The target is a flavodoxin-like domain-containing protein from a Bacillota bacterium. Its binding site spans a strand and nearby loops and helices, mixing aromatic side chains with charged ones.

Target sequence: MRALILYSSTGKLDELVKGLESGLRSVGYDVQLMEAAAALSTPAVSAGRYDLICVGSPAEGLFGGSIAADVNAAIKHFSRLQGRPCAAFVKARLIGSSRSLRTLMEAMESQGAWVQDFAAVGTPADAYRLGRRLQSVQQL

Starting binder, a helical miniprotein of 77 residues: NELEKAMKIIKKKIKKLKEVKGDPKALSKLYKEAADLVIKHDSDEIHEVWAKFFKVYKKLSKPALAKEKEEKEEEEN

Backbone model:
């Protein structure tokens, strides 16, 4: 099973992404990491080679409700997201994480993705638990 | 208790999914309502109920979306 973690190059997500990667590997995924900037710099990126795509953003906006522009653009840049199993995560903060998570899910859904799981994650341990839960995405 | 109430609502929405099968907009509305409850009450227990909801949602939504796509293509001719 092959998973991609696509995440904003902003918002200091690296430790959360490492936690998520560890959780995914623990349940049998081979994991590739891709920053949004790298995806945007690549002329042809396809979701078709992955069994799961996890997309991560910081929560942005004065009261939350926004996602990072780079990951929003990267979602639109990827081909073959339609029908693809996906998960959404945002870096938790005190105010607005839930609104930003919903915005991220909507952006993915607009491309036809199946957003099967989602979380606001505050620590690498939270991200690890999400990664382990994503084993069920490949089950009936 | 607010968590238990939310979980019961999601379980009821599973039944509602079956009542509106074949209607992608109604299915999508139920998905959004259930997801909002999961986001609001985030716990291991509610995610277990969500997994059951999503399984039914996906099973009903795949054929409904495929049929809608076929109908649009026929209208273009």
């Amino acid at each position: 099973m092959r998973a991609l973690i696509l995440y904003s190059s902003t918002g200091k997500l690296d430790e959360l992404v490492k936690g998520l990667e560890s959780g995914l590997r623990s349940v049998g995924y081979d994991v590739q990491l891709m920053e949004a900037a790298a995806a945007l710099s690549t002329p042809a990126v396809s979701a078709g080679r992955y069994d799961l795509i996890c997309v991560g953003s910081p929560a942005e906006g004065l009261f939350g409700g926004s996602i990072a522009a780079d990951v929003n653009a990267a979602i639109k840049h990827f081909s073959r997201l339609q029908g693809r199993p996906c998960a959404a995560f945002v870096k938790a903060r005190l105010i607005g994480s839930s609104r930003s998570l919903r915005t991220l899910m909507e952006a993915m859904e607009s491309q036809g993705a199946w957003v099967q799981d989602f979380a606001a994650v505050g620590t690498p341990a939270d991200a690890y638990r999400l990664g382990r839960r994503l084993q069920s995405v490949q089950q009936l | 208790n607010e968590l238990e109430k939310a979980m019961k609502i999601i379980k009821k929405k599973i039944k509602k999914l079956k009542e509106v099968k074949g209607d992608p907009k109604a299915l999508s509305k139920l998905y959004k309502e259930a997801a909002d409850l999961v986001i609001k009450h985030d716990s291991d227990e509610i995610h277990e109920v969500w997994a059951k909801f999503f399984k039914v949602y996906k099973k009903l939504s795949k054929p409904a979306l495929a049929k809608e796509k076929e109908e649009k293509e026929e209208e273009e001719n």

All structures and binding effects here are predictions from modelled interfaces, not measurements. Each variant is compared with the incumbent, the best design so far.

Q: What happens when the binder takes A to V at position 35, F to M at 54, Y to L at 57 and L to M at 65?

A: Computed binding goes down sharply. On helix 2, V35 adds contact with target M105, but on helix 3, M54 keeps target W114 while losing V115 and Q116. Binder Y31 also loses its hydrogen bond to V115. Removing aromatic rings may be costly, though no replacement is isolated.

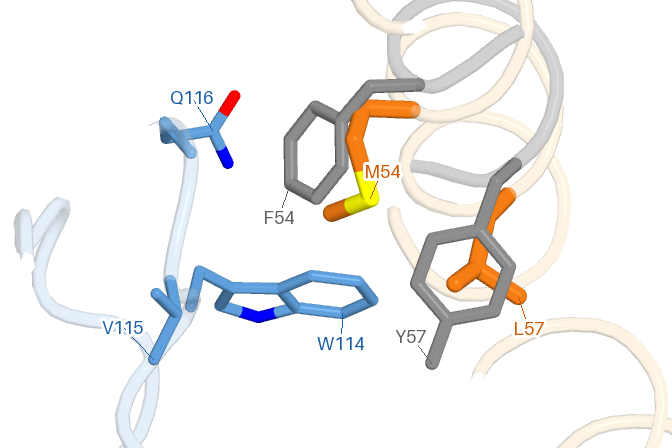
F to M at position 54 and Y to L at 57 near target W114, V115 and Q116, with old side chains gray, new ones orange and target residues blue. These views use one predicted model apiece and draw its polar contacts as dashes; the text follows the consensus of the predictions, so the two can differ.

Q: What about E to N at position 76?

A: The prediction is about level, so the incumbent stays. At this end of helix 3, neither residue steadily touches the target.

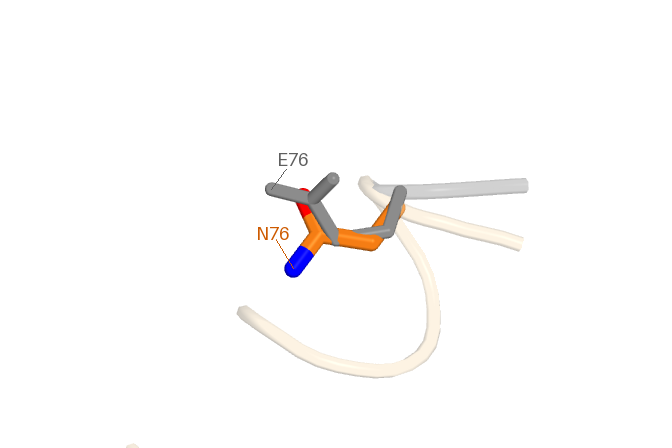
E to N at position 76, with no target residue nearby.

Q: How does A to L at position 35 fare?

A: It roughly ties in silico and is dropped. Leucine keeps target F118 and reaches M105, but other contacts come and go, perhaps cancelling any benefit.

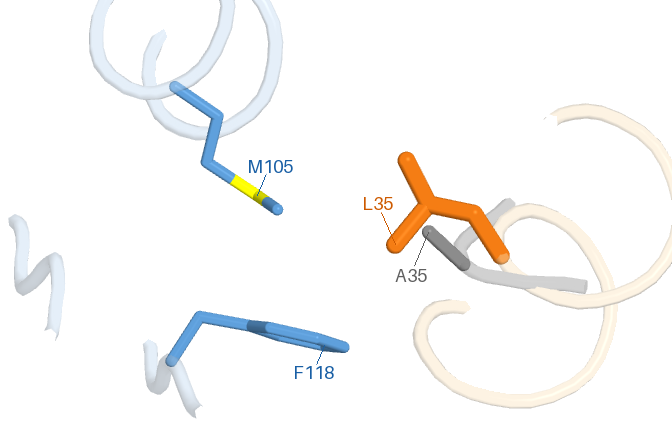
A to L at position 35, beside target M105 and F118.

Q: And K to V at position 55?

A: Computed binding hardly moves, and lysine stays. The shorter valine loses this helix 3 contact with target L140, suggesting it contributes little.

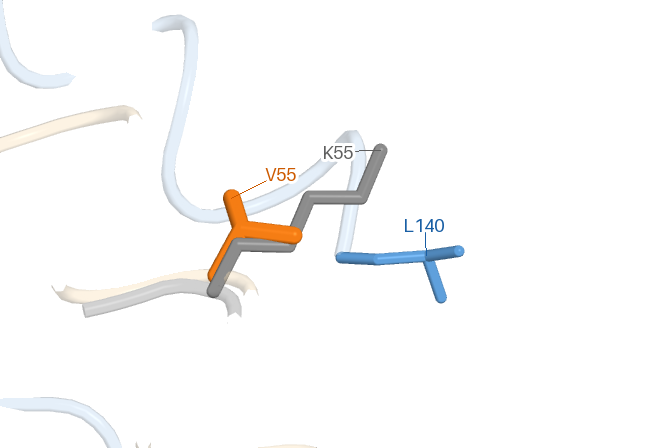
K to V at position 55, near target L140.

Q: What comes of H to L at position 47 with S to V at 61?

A: This helix 3 pair is predicted to bind far more weakly. Leucine still rests against target R133 but cannot make histidine's hydrogen bonds to it and D117. V61 stays on target W114, while binder Y57 and L65 leave it. Either loss could matter.

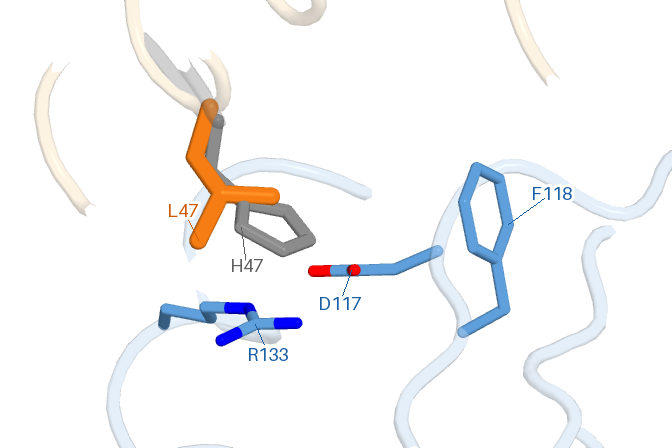
H to L at position 47, with target D117, F118 and R133.

Q: How about Y to R at position 31, I to M at 39, H to Y at 47 and S to M at 61?

A: The variant comes out ahead in the prediction and becomes the incumbent. On helix 2, R31 trades hydrogen bonds to target E109 and V115 for a salt bridge with E109, while M39 covers target S98, L101 and F118 as isoleucine did. Y47 loses histidine's hydrogen bonds but still meets target R133, and M61 stays against W114. Salt bridges also appear from binder K32 to target E106 and binder D42 to target R129. Better charge pairing is a plausible cause, but the credit belongs to the set.

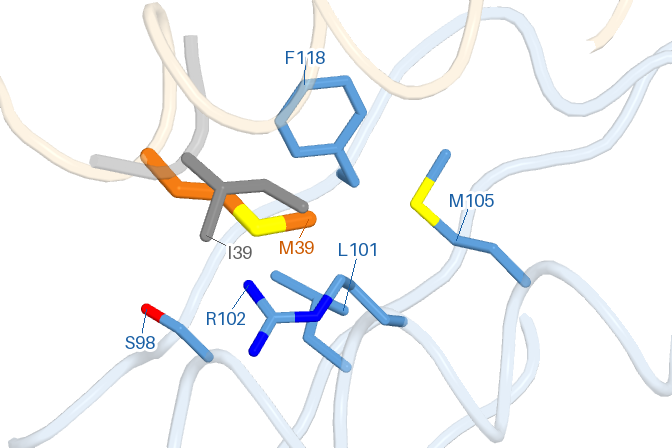
I to M at position 39, among target S98, L101, R102, M105 and F118.

Q: What follows from F to Y at position 54 with E to N at 76?

A: Computed binding goes up, and both are carried forward. Tyrosine retains the ring's contacts with target W114, V115 and Q116 and adds a hydrogen bond to the V115 backbone, although binder D42 loses its salt bridge. Since N76 has no steady contact and was neutral alone, the new hydroxyl is the likelier cause.

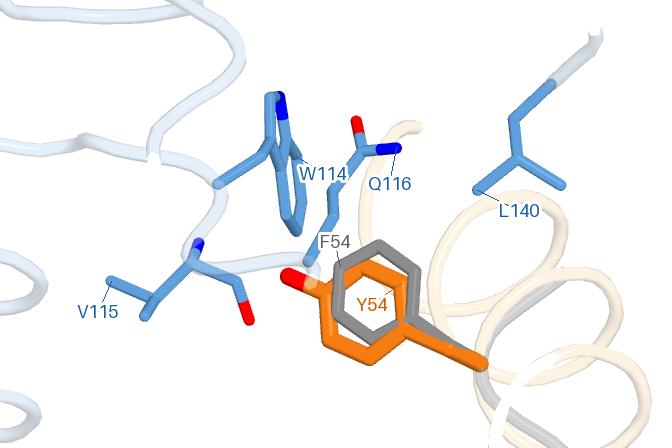
F to Y at position 54, beside target W114, V115 and Q116.

Q: What does K to E at position 12 do?

A: It makes little predicted difference and is left out. This helix 1 position lies off the interface, and the return of binder D42's bridge to target R129 brings no evident gain.

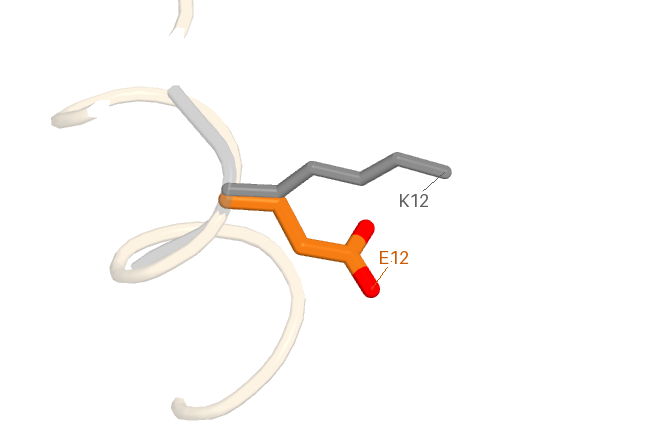
K to E at position 12, with no target residue nearby.

Q: What about A to N at position 35 with Y to M at 54?

A: The pair underperforms badly in silico. The binder cannot be placed reliably, so contacts offer no explanation. Plausibly, polar asparagine is ill suited to target F118, and methionine lacks tyrosine's ring and hydroxyl.

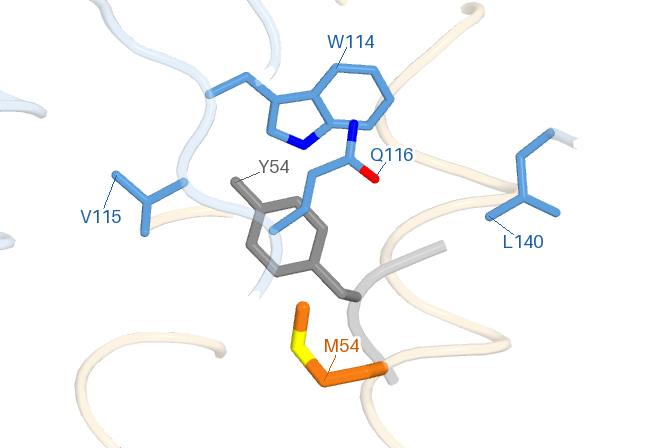
Y to M at position 54, with target W114, V115 and Q116.

Q: How does D to P at position 42 turn out?

A: It is predicted to boost binding and joins the incumbent. Neither residue in this binder loop holds a steady target contact, but binder Y47 now lies against target F118 and hydrogen bonds to its backbone. Proline restricts the chain, so it may help position helix 3.

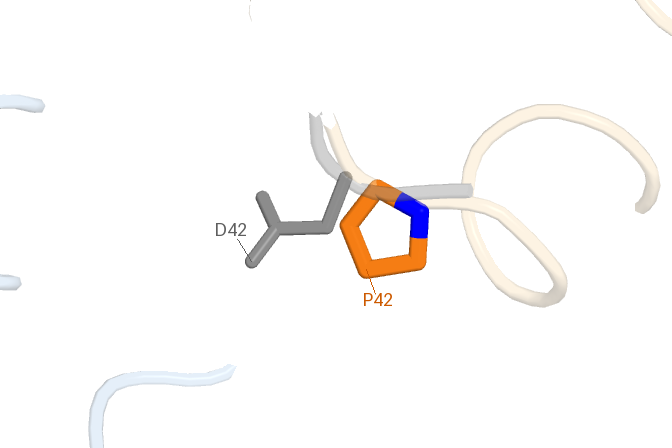
D to P at position 42, with no target residue nearby.

Q: And D to M at position 36 with Y to L at 47?

A: This variant comes out far behind in the prediction. On helix 2, uncharged M36 only grazes target R102, where aspartate formed a salt bridge. L47 keeps target R133 but loses both the packing and the hydrogen bond with F118. Each may contribute.

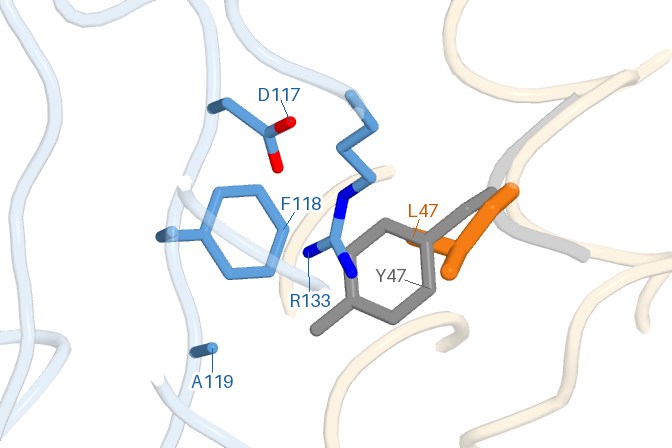
Y to L at position 47, with target D117, F118 and R133.

Q: What is the effect of K to R at position 55?

A: Computed binding holds about steady, and the incumbent stands. Both long, positive side chains reach target L140.

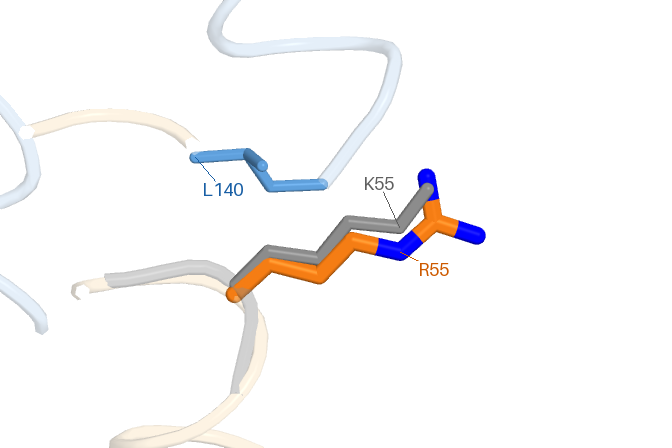
K to R at position 55, near target L140.

Q: How do E to I at position 19 and Y to H at 47 fare?

A: They finish about even in the prediction and are not adopted. Position 19, on helix 1, makes no lasting target contact. Histidine gives up target F118 but hydrogen bonds to D117 and R133, apparently a fair exchange.

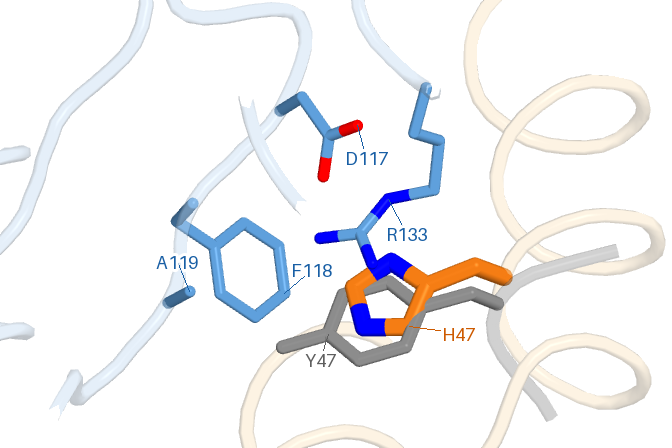
Y to H at position 47, with target D117, F118 and R133.

Q: What happens with Y to V at position 57, K to F at 58, K to R at 62 and L to F at 65?

A: These helix 3 replacements are predicted to diminish binding greatly. All the original residues touch target W114, but V57 and R62 do not. F58 reaches target Q138 and L140 but loses lysine's hydrogen bond to Q116. The binder shifts and its Y54 parts from target V115, suggesting that the reshaped surface fits poorly.

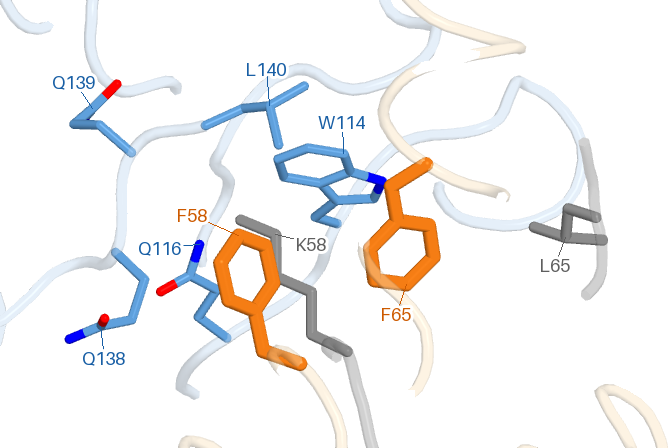
K to F at position 58 and L to F at 65, with target W114, Q116, Q138 and L140.

Q: What about R to A at position 31, Y to F at 47, W to I at 50 and K to M at 58?

A: Computed binding goes down steeply, leaving no trustworthy placement to inspect. In the incumbent, R31 pairs with target E109, Y47 hydrogen bonds to F118, and W50 and K58 on helix 3 do so with Q116. Each replacement removes a polar group, which may explain the drop.

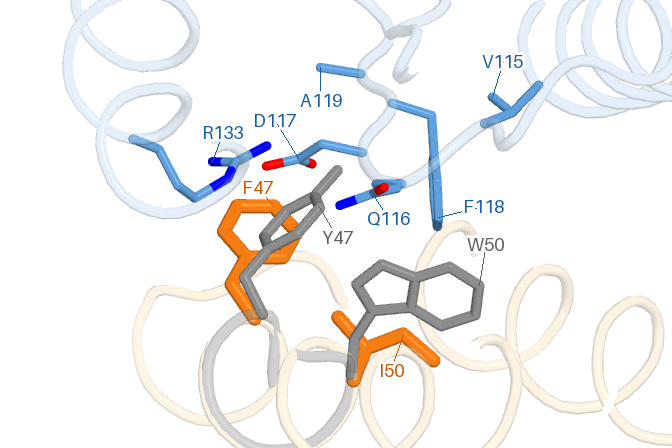
Y to F at position 47 and W to I at 50, laid onto the incumbent's pose near target Q116, D117, F118 and R133.

Q: What does K to R at position 32 do?

A: It is essentially neutral in silico, so lysine remains. Arginine keeps the charge on helix 2, though it only brushes target E106, which lysine rests against.

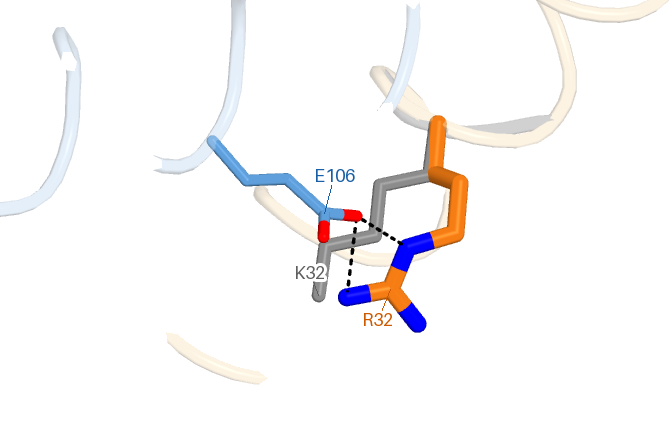
K to R at position 32, beside target E106.

The best design carries R31, M39, P42, Y47, Y54, M61 and N76. It has a confidently modelled interface and is predicted to bind far more tightly than the start.

Final sequence: NELEKAMKIIKKKIKKLKEVKGDPKALSKLRKEAADLVMKHPSDEIYEVWAKFYKVYKKLMKPALAKEKEEKEEENN

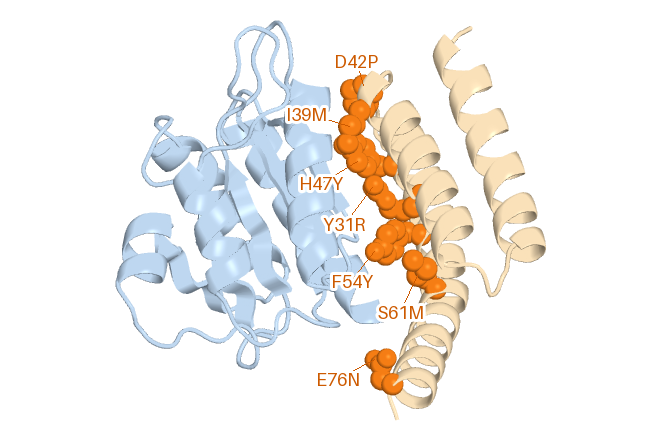
The final complex, with the target pale blue, the binder pale orange and side chains that differ from the start as orange spheres.

The predictions favor a binder that covers the target's aromatic residues F118 and W114. Binder A35, V38, M39, Y47 and W50 surround F118, while Y54, Y57, M61, L65 and the long lysines at 58 and 62 meet W114. They also favor rings that can hydrogen bond: tyrosine at 54, tryptophan at 50, and tyrosine or histidine at 47. Opposite charges complete the fit, with binder R31 facing target E109 and binder D36 facing target R102, and proline at 42 appears to help indirectly.

Positions 12, 32, 55 and 76 tolerate the replacements tried, and 35 accepts leucine. The predictions disfavor leucine at 47, methionine at 54, stripping polar partners from the interface and wholesale remodelling around target W114, though each warning comes from replacements made in combination.